Edits to a nanobody directed at a DUF488 domain-containing protein

Target sequence: MGIRIVRLGSERSPDEGPRIGTVRRPPRGVPRTEFARQNWYDLWYPNLAPSVETMKLGQQAGDAAKWQIFAKRFLAEMRQPDAARTIALLATLSHHANFSLGCYCQDESRCHRSILRTLLKDCQASILS

Starting nanobody (VHH) sequence: QVQLQESGGGLVQAGGSLRLSCAASGSISSIYLMGWYRQAPGKLRELVAAIYSSGSTDYADSVKGRFTISRDNAKNTVYLQMNSLKAEDTAVYYCNAVEITYRDLYDYWGQGTQVTVSS

Computed backbone of the complex, before any changes:
């Protein structure tokens, strides 16, 4: 049982379970009825996504220095009670169910899903990949 | 609690090469990216190159094609190969490591190593 950290739109693992989109915006140009079928996500959960302002920093982050500013801002947002409690909840559930969290970026290390991985590990989540 | 030890700086003629090394020690399991910054007298510190935990790299436009960042995971060491050096590359080069924890993002810096490019 465990969490997979995935790129939205990627092919699903056979035992992946529900795919949670931790994103602020839906996939561009895709009808809502196609989100699950095209492997974007089954559930939209922007509460674990960067705020609009923080998202702009990430979109403009062309280098490691700018990415650090984004990462620090996002980490602070995830420490707020609602996000922190959700992360703890998901970490607990990861021992009893398979599911995935994802965002759009190709490189996880340049995406907020890498920070979610760190926070989930701190909460002793079961992380498969 | 990450310590960074730089080496490899020095004096070199324009067109020459140098290789900087940065060895990381301490609590390194949470290191997310490492890189090199430089600061010339009277200028702001600027990013030169970075390597992410994924192996992905960033380069400043002024060094693309001349500098290469690489990592030796067995030694927890990051290298900056600097070729075709120019006078404008003269600066103190600082190793940087970024740690992400549940509490915060932390920067660690080396003491810096001087690179001087003579004409």
């Amino acid at each position: 049982m465990g969490i997979r950290i995935v790129r939205l739109g990627s092919e699903r693992s056979p035992d992946e379970g529900p795919r949670i989109g931790t994103v602020r915006r839906p996939p561009r140009g895709v009808p809502r009825t196609e989100f699950a079928r095209q492997n974007w996500y089954d559930l939209w959960y922007p509460n674990l996504a960067p705020s609009v302002e923080t998202m702009k920093l990430g979109q403009q982050a062309g280098d490691a220095a700018k990415w650090q500013i984004f990462a620090k801002r996002f980490l602070a947002e995830m420490r707020q009670p609602d996000a922190a409690r959700t992360i703890a909840l998901l970490a607990t559930l990861s021992h009893h169910a398979n599911f995935s969290l994802g965002c759009y970026c190709q490189d996880e290390s340049r995406c907020h899903r890498s920070i979610l991985r760190t926070l989930l590990k701190d909460c002793q989540a079961s992380i498969l990949s | 609690q990450v310590q960074l030890q730089e080496s490899g700086g020095g004096l070199v003629q324009a067109g020459g090469s140098l290789r900087l090394s940065c060895a990381a020690s301490g609590s390194i399991s949470s290191i997310y990216l490492m890189g090199w910054y430089r600061q010339a007298p009277g200028k702001l510190r600027e990013l030169v190159a970075a390597i992410y935990s994924s192996g992905s790299t960033d380069y400043a436009d002024s060094v693309k094609g001349r500098f290469t960042i690489s990592r030796d995971n067995a030694k927890n060491t990051v290298y900056l190969q600097m070729n075709s050096l120019k006078a404008e590359d003269t600066a103190v080069y600082y190793c940087n490591a970024v740690e992400i924890t549940y509490r915060d993002l932390y920067d660690y810096w080396g003491q810096g190593t001087q690179v001087t490019v003579s004409s």

The site is largely helical. In the starting model, binder Tyr32 and Leu33 (CDR1) and Tyr52 (CDR2) gather around target Trp67, while polar CDR2 residues meet target Asp107, Ser109 and Arg110. CDR3 runs past target Gln68 and Lys72 toward Arg79 and Asp122. Residues are numbered sequentially along each chain, not by an antibody scheme.

All structures and outcomes here come from computation, and none from an assay. Each design is made from, and compared with, the reference: the best design up to that point, initially the starting nanobody.

1. The binder is altered by D58R, and its predicted grip on the target is greatly loosened. In CDR2, Asp58 forms a salt bridge with target Arg110, packs against target Asp63 and hydrogen-bonds to the backbone of target Ala64. The variant cannot be placed reliably, plausibly because arginine replaces attraction to Arg110 with repulsion.

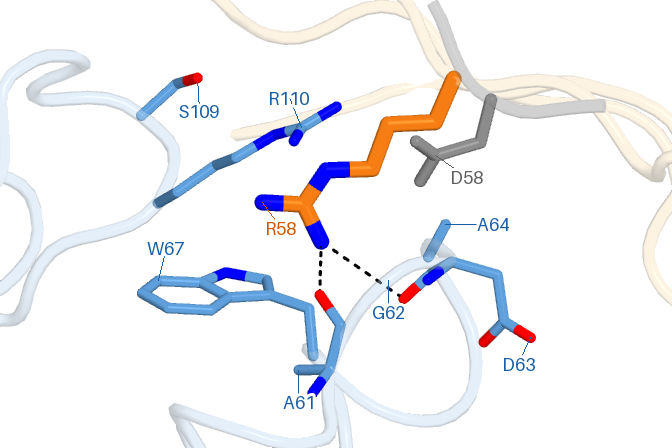
D58R near target Asp63, Ala64 and Arg110, with the old side chain gray, the new one orange and target residues blue. In every panel, a dashed line is a polar contact in that particular model; only those that persist from model to model count as bonds in the text.

2. The L33R variant is predicted to bind far less avidly than the reference. Binder Leu33 rests on target Ala64 and Trp67, a nonpolar surface suited to leucine. No dependable binding geometry emerges with arginine, whose long, charged side chain is probably costly to bury there.

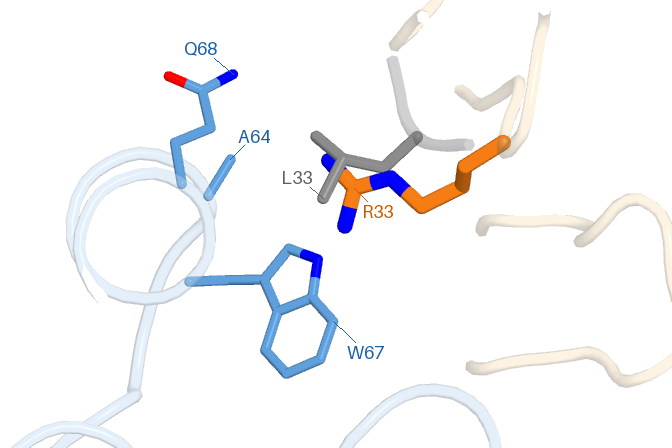
L33R beside target Ala64, Trp67 and Gln68.

3. With Y102E+R103K, predicted binding goes down sharply, and the model settles on no trustworthy complex. In the reference CDR3, Tyr102 lies against target Asp122 and the backbone of Arg103 hydrogen-bonds to target Arg79. Lysine could keep that backbone bond, whereas glutamate brings a like charge toward Asp122. Repulsion is a reasonable suspect, but the edits are not separated.

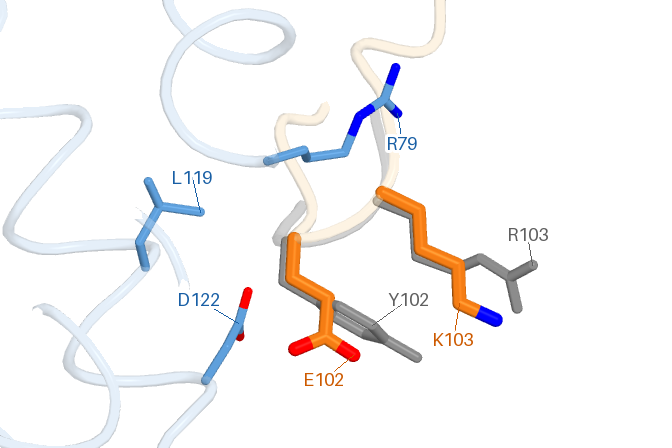
Y102E+R103K with target Arg79, Leu119 and Asp122.

4. Here S54N keeps predicted binding about steady. Ser54 in CDR2 hydrogen-bonds to target Asp107 and Ser109, and asparagine does the same. Either small polar group appears adequate, and the reference keeps serine.

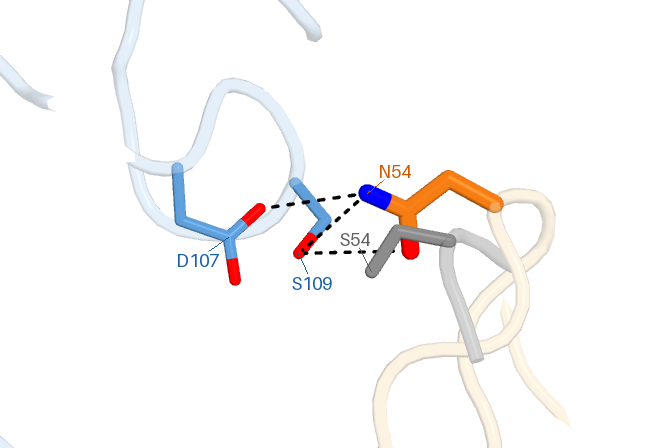
S54N facing target Asp107 and Ser109.

5. For Y52I+Y102H, computed affinity is greatly diminished versus the reference, and the binder's placement becomes uncertain. Binder Tyr52 packs against target Ala64, Trp67, Ser109 and Arg110, a surface that branched isoleucine may cover less well than a flat ring. Histidine simultaneously replaces the tyrosine against target Asp122, so neither edit can be blamed alone.

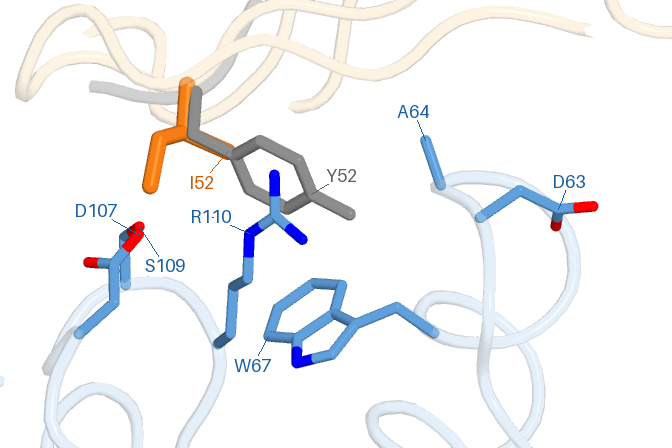
Y52I laid onto the earlier design's pose, among target Ala64, Trp67, Ser109 and Arg110.

6. The edit Y32D markedly loosens the binder's modelled grip. Binder Tyr32 packs on target Trp67, Ser109 and Ser114, and hydrogen-bonds to Ser114 and the Ser109 backbone. Aspartate yields no credible complex, presumably because it removes the ring and sets a charge beside the target's tryptophan.

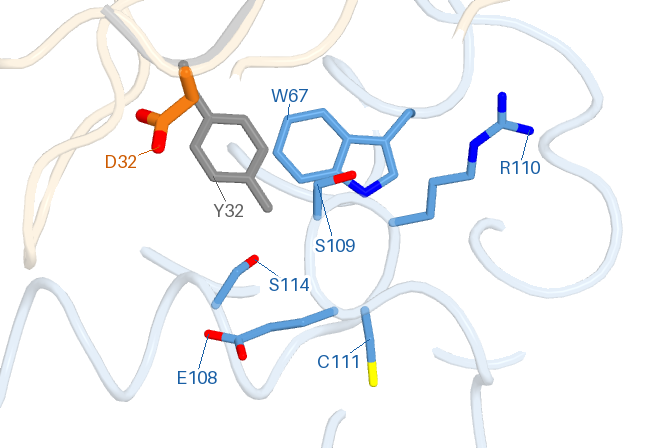
Y32D laid onto the earlier design's pose, near target Trp67, Ser109 and Ser114.

7. The L105S variant is expected to bind much less avidly than the reference. Leu105 in CDR3 lies along a target helix, touching Gln68, Ala71 and Lys72. Serine is probably too short and polar to cover alanine and the aliphatic stems of its neighbors, and the variant has no well-defined pose.

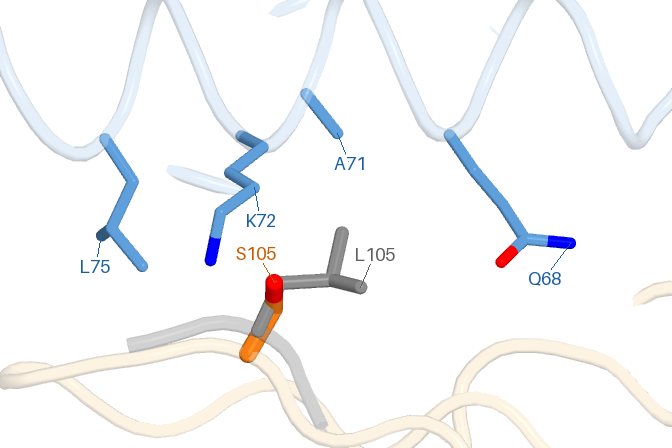
L105S laid onto the earlier design's pose, beside target Gln68, Ala71 and Lys72.

8. With N96F, predicted binding stays roughly put. Asn96, at the base of CDR3, only grazes target Gln68, as does phenylalanine. The ring finds no new surface to cover, and the edit is not kept.

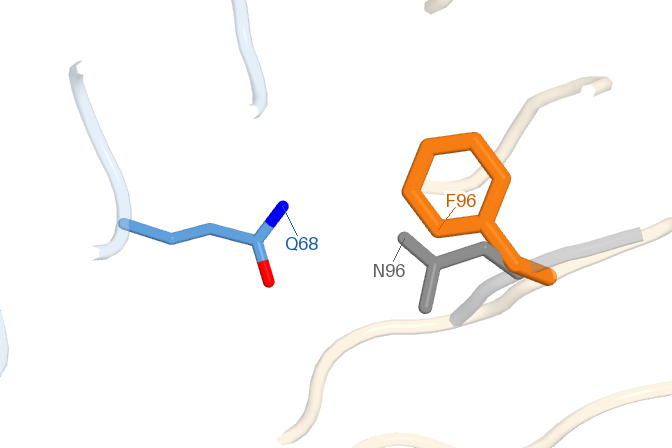
N96F near target Gln68.

9. Here Y52W raises predicted binding. The binder's tryptophan meets the same target residues as tyrosine (Ala64, Trp67, Ser109 and Arg110), while binder Tyr32 loses its hydrogen bond to the target Ser109 backbone. These contacts do not explain the gain, although a ring without a hydroxyl may suit this spot better. This design becomes the reference.

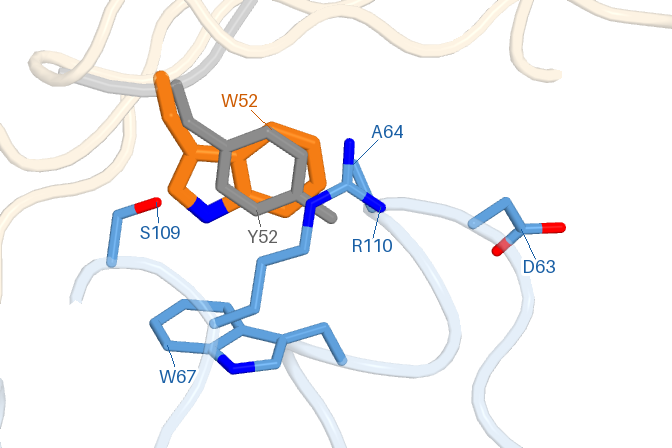
Y52W among target Ala64, Trp67, Ser109 and Arg110.

10. For S54N+I100E, modelled affinity falls far below that of the reference, with no convincing docked arrangement. In the reference, binder Ser54 hydrogen-bonds to target Ser109, and Ile100 in CDR3 packs on target Leu75. Since S54N alone is neutral in design 4, glutamate against a hydrophobic surface is the likelier cause, though I100E is not tested alone.

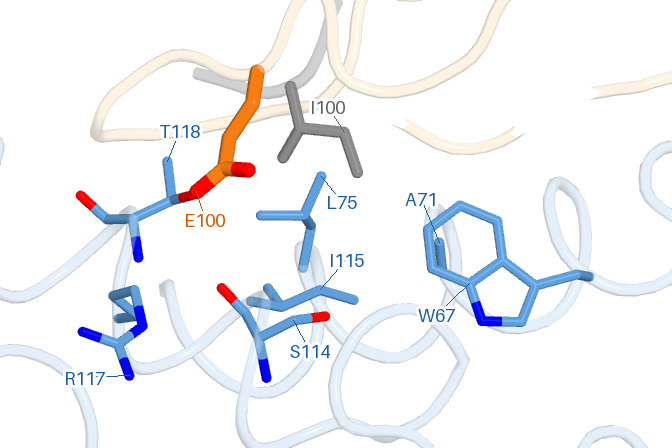
I100E laid onto the earlier design's pose, near target Trp67, Leu75, Ile115 and Thr118.

11. The binder is altered by W52F, and its predicted grip stays much as it was. Phenylalanine retains the packing on target Ala64, Trp67, Ser109 and Arg110, and binder Tyr32 regains its packing and backbone hydrogen bond with target Ser109. The larger ring thus seems unnecessary, although the reference keeps Trp52.

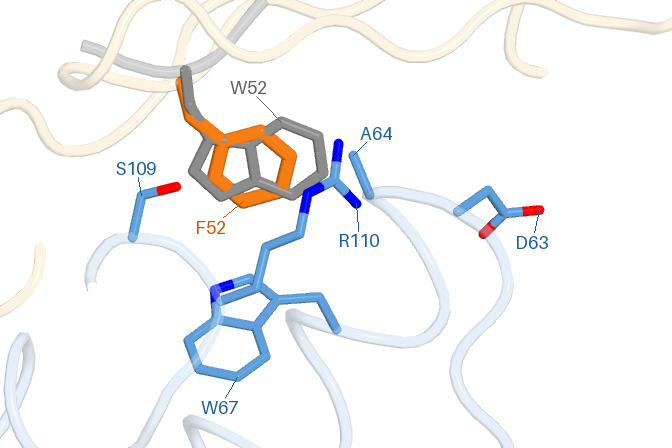
W52F among target Ala64, Trp67, Ser109 and Arg110.

12. The Y32H variant is predicted to bind more avidly than the reference. Binder Tyr32 here packs on target Trp67, Ser114 and Ile115 and hydrogen-bonds to Ser114 and Thr118. Histidine stays on Trp67 but otherwise turns to target Ser109, packing against it and bonding to its backbone, while binder framework Tyr37 gains contact with target Ala65. A compact polar ring may let the binder seat better, though the contacts alone do not establish this. His32 is carried forward.

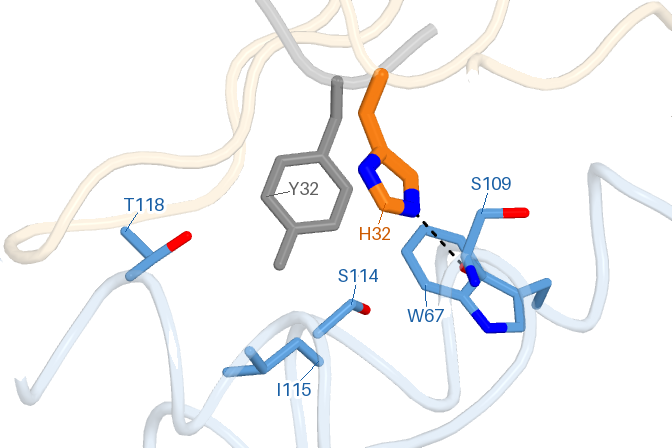
Y32H with target Trp67, Ser109, Ser114, Ile115 and Thr118.

13. With W52F+D104R, predicted binding goes up. Binder Phe52 keeps the tryptophan's partners, and binder Ser56 gains a hydrogen bond to target Asp107. In CDR3, the salt bridge from Asp104 to target Lys72 is lost, and arginine merely brushes target Leu75 and Arg79. The neutral result of design 11 hints at a role for D104R, but that background differs and the new arginine's contacts offer no explanation. Both edits enter the reference.

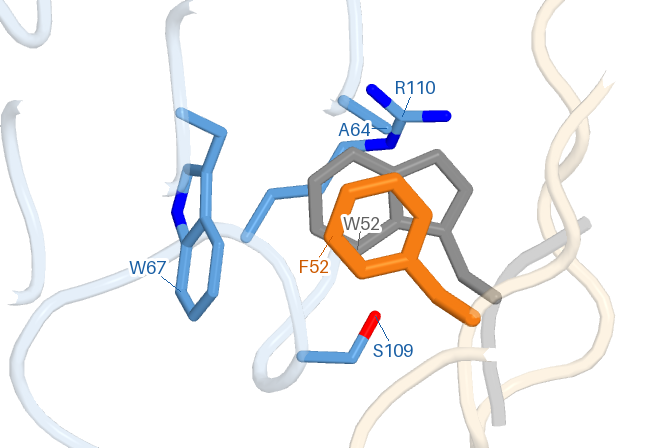
W52F beside target Ala64, Trp67, Ser109 and Arg110.

14. Here I100V leaves computed binding about steady. The binder's valine packs on target Trp67, as isoleucine does in this reference, and binder Leu105 picks up contact with target Ala71. A slightly smaller hydrophobic side chain apparently suffices, but Ile100 stays.

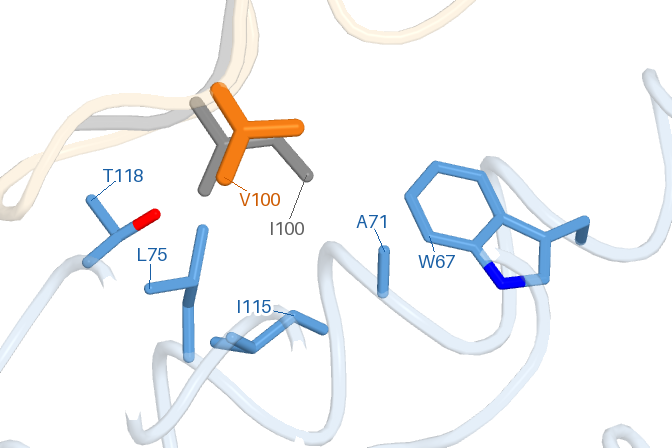
I100V near target Trp67, Leu75, Ile115 and Thr118.

15. For Y102G, predicted affinity is essentially retained from the reference. The binder's ring against target Asp122 gives way to a backbone hydrogen bond with that residue. Binder His32 moves from target Ser109 to Ser114, and binder Ile100 from target Trp67 to Leu75 and Thr118. The ring at position 102 appears dispensable, although the edit is not adopted.

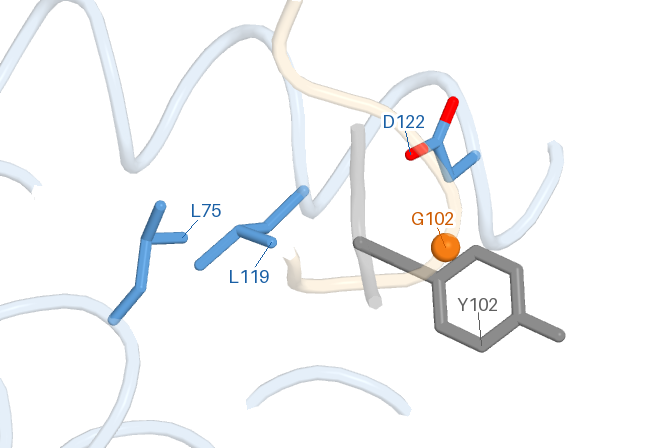
Y102G with target Leu75, Leu119 and Asp122.

16. The binder is altered by L33F+I100K, and its predicted grip is severely loosened, leaving no reliable pose. Binder Leu33 and Ile100 both touch target Trp67 in the reference, and Leu33 also touches target Ala64. Phenylalanine may crowd that space, and lysine brings charge to a nonpolar patch. Their separate effects are unknown.

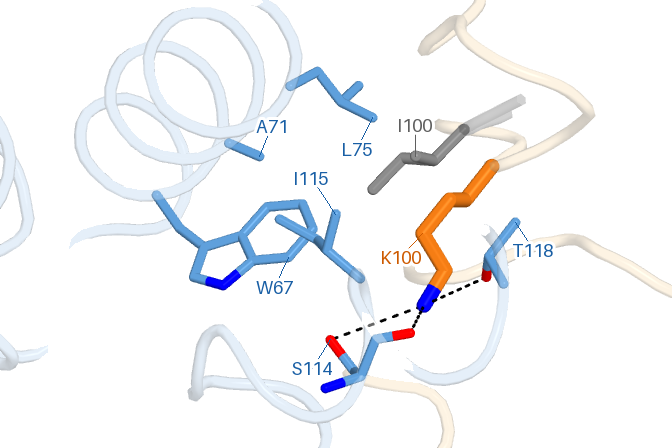
I100K near target Trp67, Leu75, Ile115 and Thr118.

17. The R103Y variant is expected to bind more avidly than the reference. Binder Arg103 offers only a backbone hydrogen bond to target Arg79. Tyrosine keeps it and packs against target Met78, Arg79, Ala84, Ile87 and Leu119, so covering this mostly hydrophobic patch probably accounts for the gain. Binder His32 leaves target Ser109 to pack on Ser114 and Ile115 and hydrogen-bond to Thr118, while binder Ile100 leaves target Trp67. Tyr103 is carried forward.

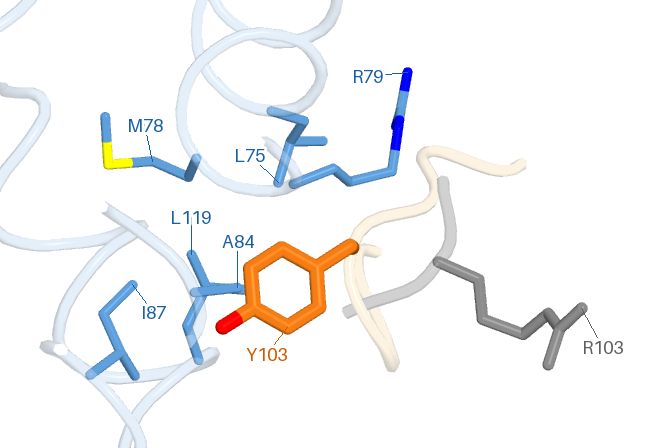
R103Y among target Met78, Arg79, Ala84, Ile87 and Leu119.

18. With H32N, predicted binding drops steeply. The binder's asparagine still touches target Trp67 but loses histidine's packing on Ser114 and Ile115 and its hydrogen bond to Thr118. Binder Tyr103 also loses contact with target Ala84 and Ile87. Taken with design 6, this suggests that position 32 needs a ring, since a neutral polar group is not enough.

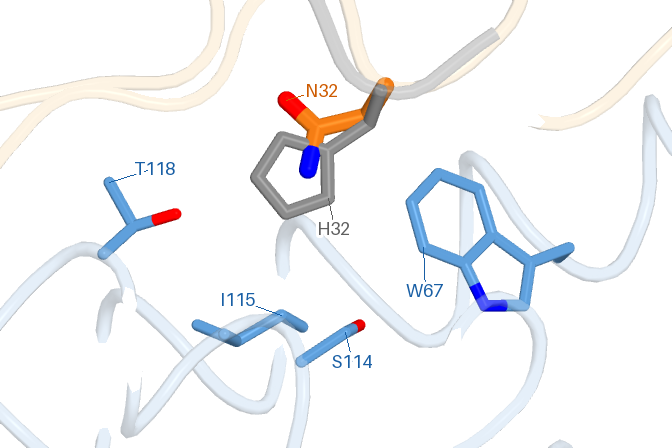
H32N with target Trp67, Ser114, Ile115 and Thr118.

The best design overall is design 17, which carries Y32H+Y52F+R103Y+D104R. Its interface is modelled with confidence, and it is predicted to bind far better than the starting nanobody.

Final sequence: QVQLQESGGGLVQAGGSLRLSCAASGSISSIHLMGWYRQAPGKLRELVAAIFSSGSTDYADSVKGRFTISRDNAKNTVYLQMNSLKAEDTAVYYCNAVEITYYRLYDYWGQGTQVTVSS

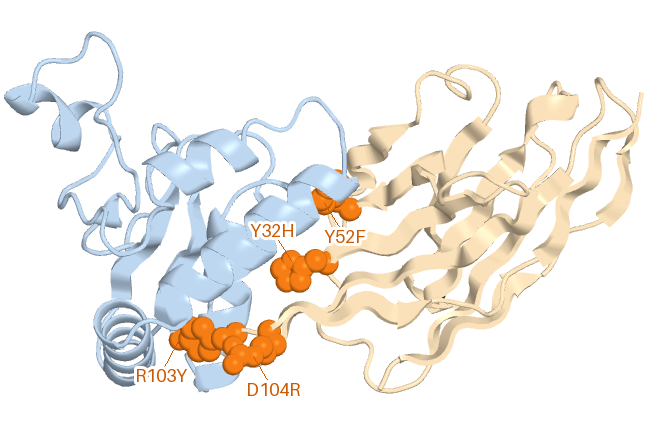
The whole final complex, with the target pale blue, the binder pale orange and the side chains that differ from the start as orange spheres.

For this target, the predictions favor nonpolar and aromatic cover around Trp67: leucine at binder position 33, a ring at 32 (histidine over tyrosine) and phenylalanine or tryptophan at 52. In CDR2 they favor Asp58 opposite target Arg110, with serine or asparagine at 54 bonding to target Asp107 and Ser109. In CDR3 they favor tyrosine at 103 on the patch formed by target Met78, Ala84, Ile87 and Leu119, isoleucine or valine at 100, and leucine at 105 against target Lys72.

Binder positions 96 and 102 appear more permissive, accepting phenylalanine and glycine respectively. The salt bridge from binder position 104 is dispensable, but Arg104 ends up near the like-charged target Arg79 and its own benefit is unproven. The predictions argue against arginine at 33 or 58, aspartate or asparagine at 32, and serine at 105. Charge at 100, glutamate at 102 and isoleucine at 52 also look best avoided, though that evidence comes only from paired edits.